# Substitutions in a minibinder against a bacterial oxidoreductase

The starting design was an 83-residue helical minibinder set against a bacterial NAD(P)H-dependent oxidoreductase. All structures and effects on binding described here were computed, and none was measured.

Target sequence: MSSASPATSPKGRVLVLYAHPCPESFNAAVHEVVVETLAKSGWEVDDCDLNREGFFPVLTEIERRGYHDEPENIEPVRPYVERIQAADAIVMVFPVWNFGYPAILKGFLDRVFLPGVSFKLIDGKVRPGLTNIKKLYACATYGGTRWRAIQNADPPRKCVTRAVWYACGMPKKKYIACYDMNRNTEPKLKAHLERVRREMEAM

Starting binder: MSIPIKDAKEVIKILEAYLNGEISLKELDEKLNAVANRGVDIDEPFDDAYDYMIDKGQDTIPFVASTGLILVKKILEERLAAQ

The predicted pose of the binder on its target:
Amino acid sequence: MSSASPATSPKGRVLVLYAHPCPESFNAAVHEVVVETLAKSGWEVDDCDLNREGFFPVLTEIERRGYHDEPENIEPVRPYVERIQAADAIVMVFPVWNFGYPAILKGFLDRVFLPGVSFKLIDGKVRPGLTNIKKLYACATYGGTRWRAIQNADPPRKCVTRAVWYACGMPKKKYIACYDMNRNTEPKLKAHLERVRREMEAM
Amino acid sequence: MSIPIKDAKEVIKILEAYLNGEISLKELDEKLNAVANRGVDIDEPFDDAYDYMIDKGQDTIPFVASTGLILVKKILEERLAAQ
Repeated sequence: MSSASPATSPKGRVLVLYAHPCPESFNAAVHEVVVETLAKSGWEVDDCDLNREGFFPVLTEIERRGYHDEPENIEPVRPYVERIQAADAIVMVFPVWNFGYPAILKGFLDRVFLPGVSFKLIDGKVRPGLTNIKKLYACATYGGTRWRAIQNADPPRKCVTRAVWYACGMPKKKYIACYDMNRNTEPKLKAHLERVRREMEAM
Repeated sequence: MSIPIKDAKEVIKILEAYLNGEISLKELDEKLNAVANRGVDIDEPFDDAYDYMIDKGQDTIPFVASTGLILVKKILEERLAAQ
């Protein structure tokens, strides 16, 4: 059964992975701009609000023991595997907490990026498995300065722009960051939302 | 262009002051933050510069030493010239 919806969506299907628990947060405002703009631009938006959907982030003992047992390994997370495999693009929306992803987003990677999903073994070589993804965008917010993020090697940026990017077959990628959230102003936040809008329109 | 011409010229001047040794890193941060805080999106050229360095395997070079900030300045100058 095909999981794609090609005929009614001129740009295709985009999976939005959203990982902030608070509806009053700036991340919620970013999420709203992302979803609204992509829909208006002709994307079929699959809005995956991980917190609202109650996504359980821990790879269990049973899941780990069956990690390599394709295709049955996807069963605990099959709905999410089907959603990412049906997508033509991914947009991740998240705060950087403690120099990394929120646990719920990292848990999505841990539980869904499985053998046979995120990578394949072909002729003894690891190959990307999510080559259906043609565009990989991330909207990340940082409490601290860009200098501190760079000083700490900016792990969430590199996880997106290298690791997730490779799993997707090296698609067009863009990492859209807003720094210094601890010292923000209304004009700064508005400018960032406008940047996000422009980037989603261009996607 | 995502950054107004006047503001791009101001950012270039701030970067030049740092690169020429006229201001400290703390002063660079404060001056850039003041531009951002009045609603100018300065993060975009920084994202572009840093992601370029990451793609070229140059991310182990200190961004603030000269390479990263020179690239930000270059990106802004090229965008101004295209106006």

The binder's second helix lay against target W147 through L28, D29 and L32, joined by V64 and L69 from the fourth. Its third helix crossed a basic surface, pairing D43 with target R146, D47 with R157 and R195, D51 with R157, and D55 with K173. Binder F46, Y50 and I54 supplied packing along the same helix. Each mutant was compared with the parent sequence, meaning the best design up to that point.

## 1. N37A and F46L

Binder N37 lay against target T185 and hydrogen-bonded to it through the backbone, while F46 packed on target R146 and W147. The pair was predicted to be beneficial and was carried forward. A37 kept the hydrogen bond, which needed no side chain, and L46 retained R146 but left W147. Binder S2, N33 and D43 gained contacts with target R198, R183 and R146, respectively. Smaller side chains may have let the helices settle closer, though neither substitution was isolated.

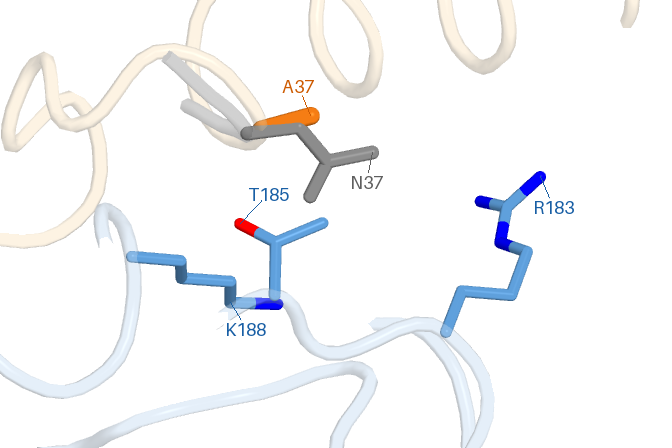
N37A near target R183, T185 and K188, with the old side chain gray, the new one orange and target residues blue. These views use one predicted model apiece and draw its polar contacts as dashes; some don't hold up in repeat predictions, and the text doesn't count them.

## 2. G57N

Binder G57, in a loop, only grazed target R162. The mutant scored far below the parent sequence and could not be placed reliably on the target. So slight a contact explained little; the loop may have needed a backbone conformation that favors glycine.

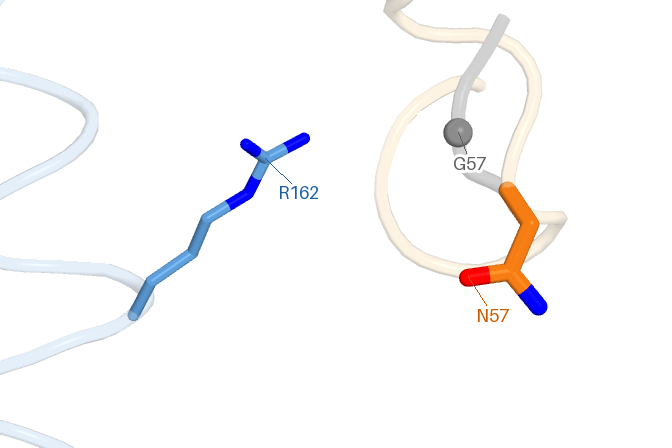
G57N laid onto the earlier design's pose, beside target R162.

## 3. A36L and L46K

Binder A36 brushed target K188, and L46 rested on target R146. This mutant was predicted to bind far worse, with no dependable pose. Lysine would have brought positive charge beside an arginine, and leucine may have crowded position 36; either could have been responsible.

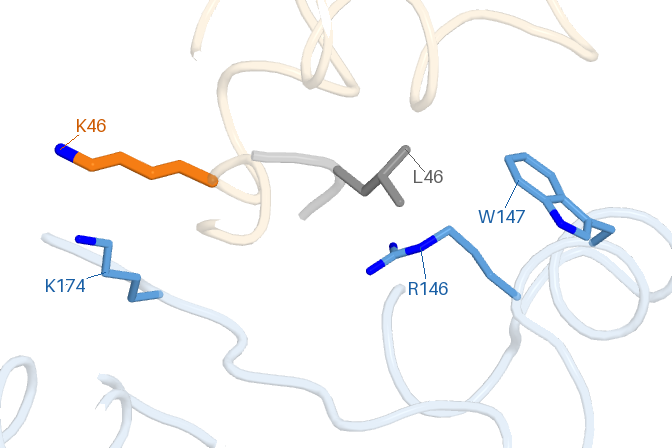
L46K laid onto the earlier design's pose, with target R146, W147 and K174.

## 4. L32P and D51G

Binder L32 made marginal contact with target W147, while D51 packed and formed a salt bridge with target R157. The substitutions were predicted to be strongly deleterious, and the binding mode became uncertain. Proline and glycine both tend to destabilize helices, so damage to the fold may have compounded the removal of a charge partner.

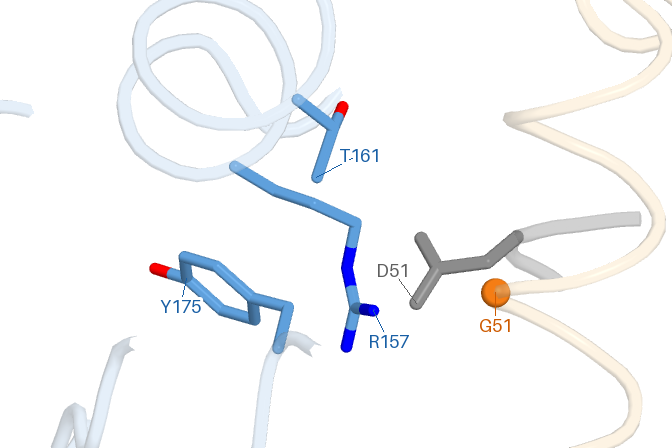
D51G with target R157, T161 and Y175.

## 5. D43R and L46I

Binder D43 held target R146 through a salt bridge and a backbone hydrogen bond, and also bonded to the backbone of target Y179. L46 leaned on the same arginine. The mutant fell far below the parent sequence in the predictions, yielding no trustworthy complex. Charge reversal beside R146 was the likelier cause, although isoleucine's branching could have contributed.

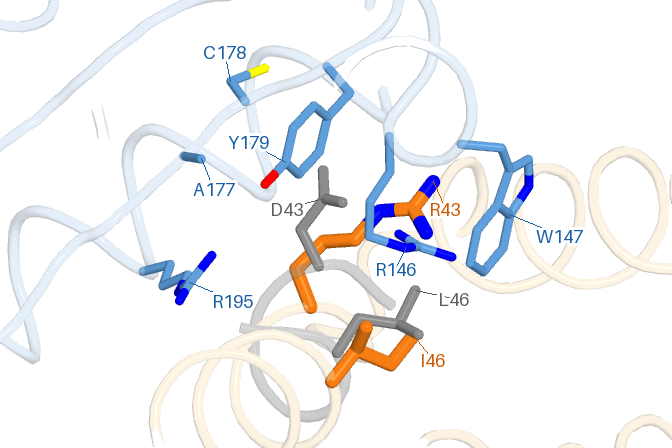
D43R and L46I among target R146, W147, A177, C178, Y179 and R195.

## 6. G39P

Binder G39, in the loop between the second and third helices, skimmed target P187, K188 and A191. Proline here was predicted to bind much worse, and no clear placement emerged. Its ring may have blocked the turn or left too little clearance from the target helix.

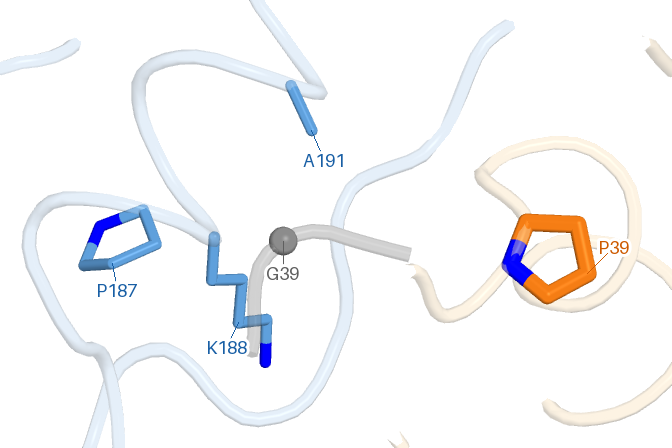
G39P laid onto the earlier design's pose, near target P187, K188 and A191.

## 7. Y50M

Binder Y50 packed against target I150, D154 and R157. The substitution was predicted to be deleterious. Methionine reached I150 and R157 but not D154, and neighboring binder D51 stopped packing on R157. The broad aromatic ring probably filled this site and supported the arginine better than a flexible chain could.

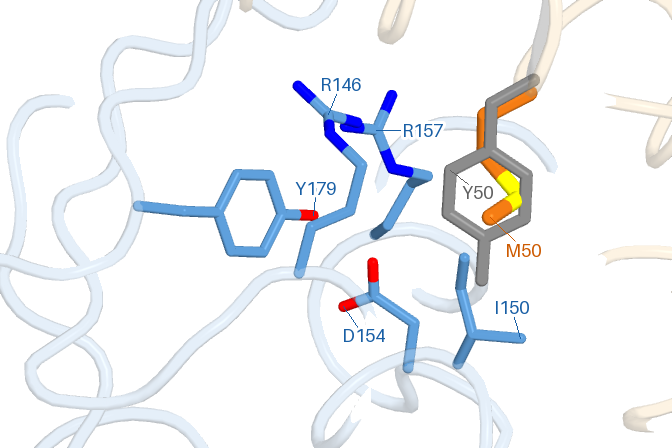
Y50M with target R146, I150, D154, R157 and Y179.

## 8. D41W and I54W

Binder D41 lay against target R195. I54 packed on target R157 and K158, with its backbone hydrogen-bonded to R162. The double tryptophan mutant scored far below the parent sequence, and its position on the target was unresolved. Excess bulk at either site, or removal of an acid from this basic surface, could have accounted for that.

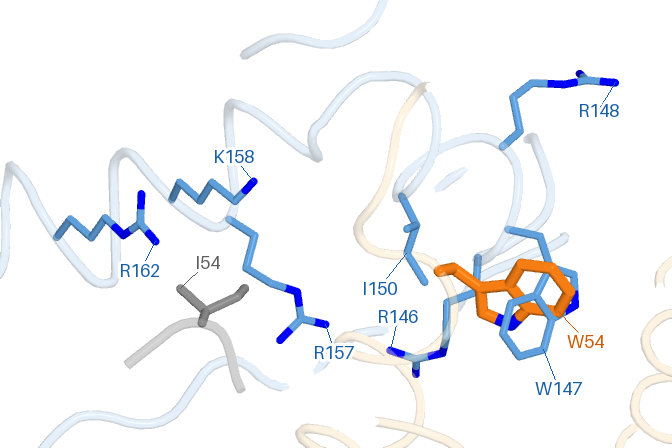
I54W laid onto the earlier design's pose, with target R146, W147, R148, I150, R157, K158 and R162.

## 9. D48E and A65V

Binder D48 scarcely reached target K174, and A65, in the fourth helix, had no persistent target contact. The mutant was predicted to bind better and became the parent sequence. V65 now packed on target W147, while E48 made no lasting contact. Binder L69 left W147, and S2 lost its hydrogen bond to target R198. Valine's nonpolar surface against the indole offered one explanation, but glutamate's greater helix propensity may also have helped.

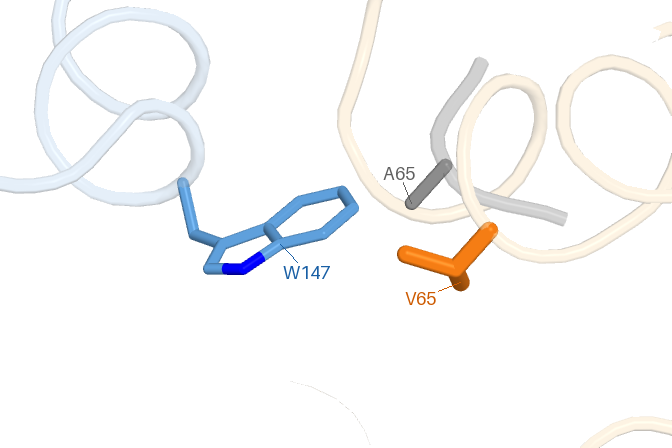
A65V beside target W147.

## 10. D43E and I54E

Binder D43 linked target R146 and the Y179 backbone, while I54 lay on target R157 and K158 and bonded to R162 through its backbone. Together the glutamates were predicted to be highly deleterious. E43 kept the salt bridge and packed on Y179 but lost the hydrogen bonds. E54 traded its packing for a hydrogen bond to target T161 and a salt bridge with R162, and binder Y50 slipped off target D154. Complementary charge apparently could not replace close fit.

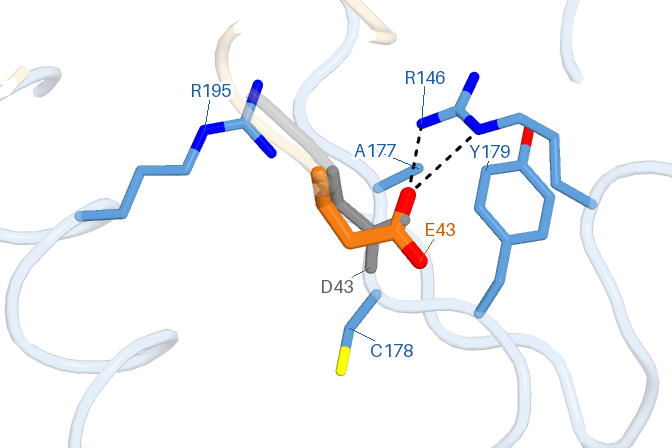
D43E with target R146, A177, C178, Y179 and R195.

## 11. A36P and I61A

Binder A36 sat just within reach of target K188, and loop residue I61 packed on target I150 and Q151. Predicted binding was far worse. A61 retained only I150, and P36 made no regular contact. Binder E44 and I54 gained contacts with target R198 and R162, but A37 lost its bond to target T185, and D41 released R195 and R198. Those losses just beyond the proline suggested that it had distorted the end of the second helix.

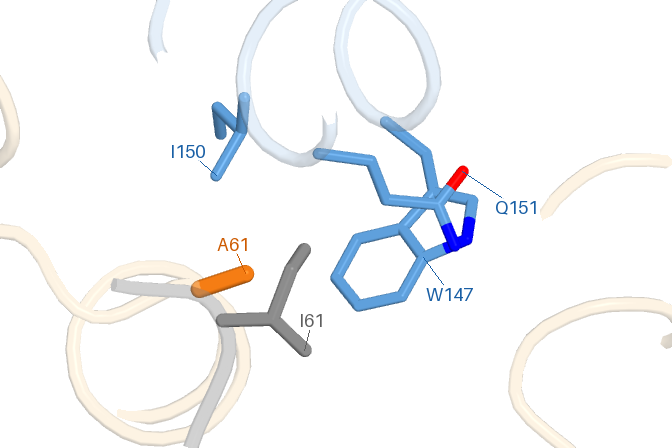
I61A with target W147, I150 and Q151.

## 12. S2V and G39R

Binder S2 lightly touched target R198, as G39 did target P187, K188 and A191. This mutant scored well below the parent sequence, a large drop. V2 remained peripheral, but R39 packed on target P187, K190 and A191 and formed a salt bridge with E194. Binder N33 left target R183. The added contacts did not explain the result; as with G39P, the loop may have depended on glycine.

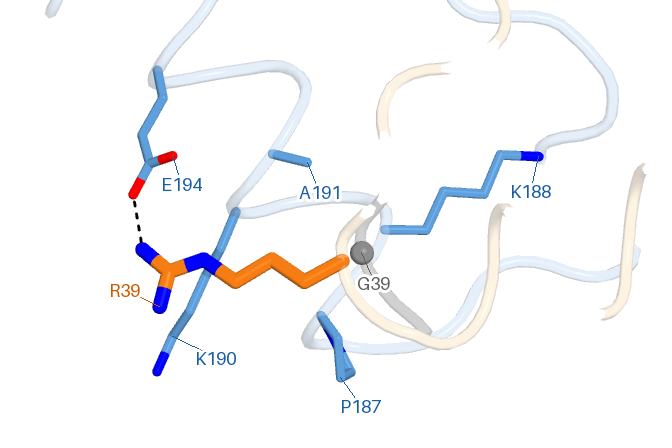
G39R with target P187, K188, K190, A191 and E194.

## 13. A36V

Binder A36 had only its glancing contact with target K188. Valine was predicted to bind worse. It packed on K188, but binder D43 lost its hydrogen bond to the target Y179 backbone. Extra bulk may have nudged the binder out of position, consistent with the earlier leucine and proline mutants.

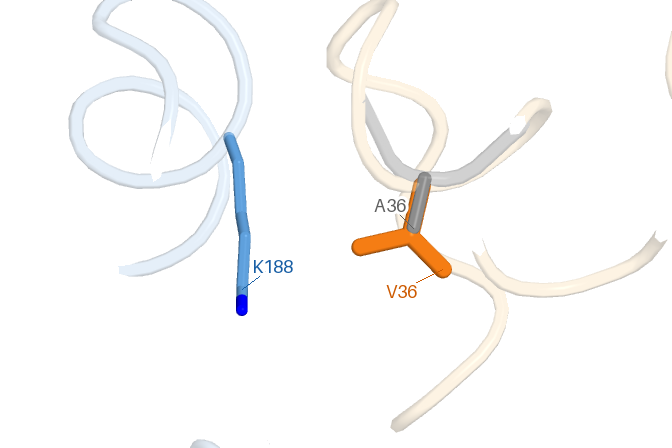
A36V beside target K188.

## 14. I61N

Binder I61 rested against target I150 and Q151. The mutant scored above the parent sequence and replaced it. N61 had no sustained target contact, yet binder L32 now packed on target W147, I42 on R146 and D43 on Y179. Binder D41 lost target R195 and R198, and D43 its backbone bond to R146. Asparagine may have suited the loop and allowed the helices to reseat. The result also pointed toward proline as the main problem in mutant 11.

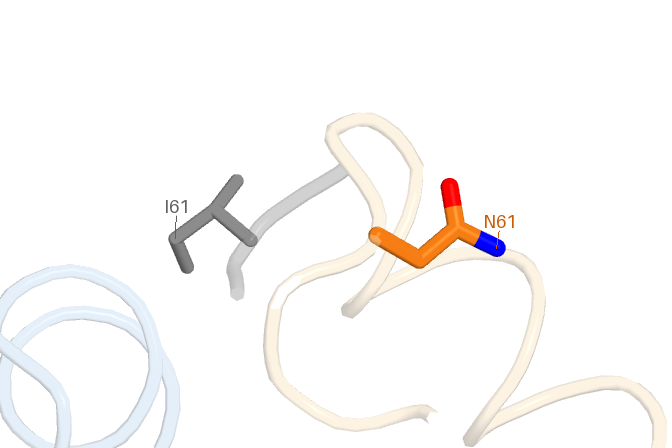
I61N, with the old binder laid onto the new pose and no target residue close enough to be drawn.

## 15. N33E and A36E

Binder N33 packed on target R183, and A36 bordered target K188. The pair was predicted to be deleterious. E33 stayed on R183, and E36 formed a salt bridge with target R146, so the contacts gave no obvious reason. Once again, a residue larger than alanine may have fitted poorly at position 36.

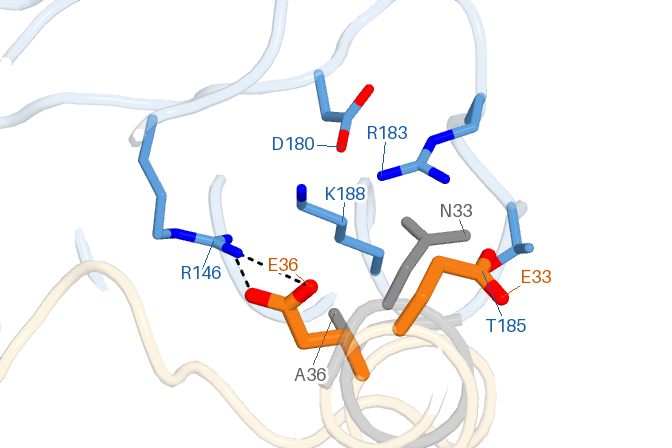
A36E and N33E with target R146, D180, R183, T185 and K188.

## 16. L25T and L46V

Binder L25 packed on target W147, and L46 on target R146 and I150. The mutant was predicted to bind worse than the parent sequence. T25 lost its hold on the target, V46 reached only R146, and binder L28 and V65 also came away from W147. The shorter side chains probably loosened the nonpolar cluster around the tryptophan.

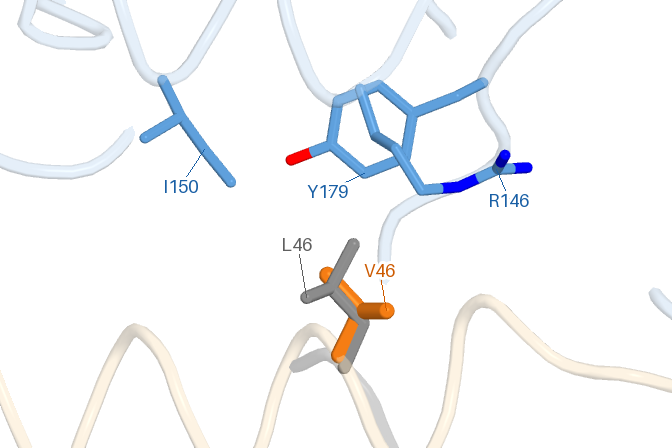
L46V with target R146, I150 and Y179.

## 17. L25R and I54K

Binder L25 covered target W147, while I54 packed on target R157, K158 and R162, also hydrogen-bonding to R162 through its backbone. The mutant scored far below the parent sequence and had no credible docking geometry. Lysine was probably repelled by its basic neighbors, and arginine may have disrupted the packing around W147.

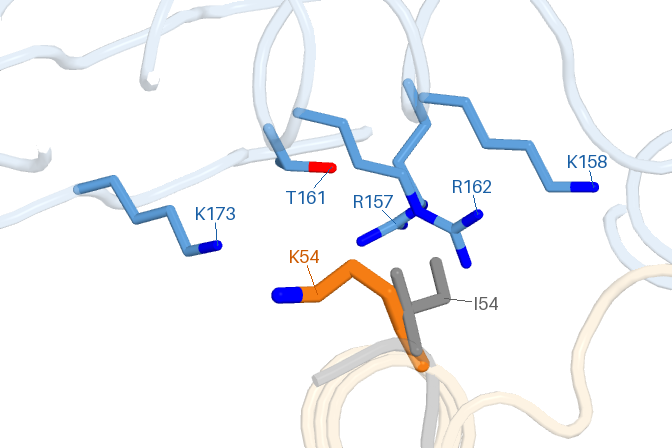
I54K with target R157, K158, T161, R162 and K173.

## What the target wants from a binder

The best design was mutant 14, carrying N37A, F46L, D48E, I61N and A65V. Its interface was modelled with confidence, and it was predicted to bind far better than the starting design.

Final binder: MSIPIKDAKEVIKILEAYLNGEISLKELDEKLNAVAARGVDIDEPLDEAYDYMIDKGQDTNPFVVSTGLILVKKILEERLAAQ

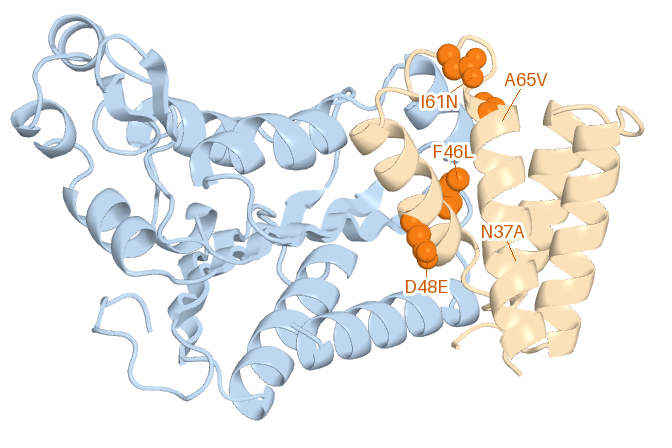
The final complex, with the target pale blue, the binder pale orange and side chains that differ from the start as orange spheres.

The predictions favored nonpolar cover for target W147, supplied by binder L25, L28, L32, V65 and L69, with D29 adding a hydrogen bond. Alongside, they favored leucine at binder position 46 against target R146 and I150, an aromatic ring at 50 against I150, D154 and R157, and isoleucine at 54 against R157, K158 and R162. Of these, only position 50 was changed alone.

The basic surface was met by acids: binder D43 at target R146, D47 at R157 and R195, D51 at R157, D55 at K173, and D59 at K158 and R162. Several were never varied, so their importance was inferred from the modelled contacts.

Elsewhere, the predictions favored alanine at binder position 36, glycine at 39 and 57, and asparagine over isoleucine at 61. They argued against positive charge facing the target's arginines, proline in the second helix, and giving up snug packing or loop glycines to gain another salt bridge.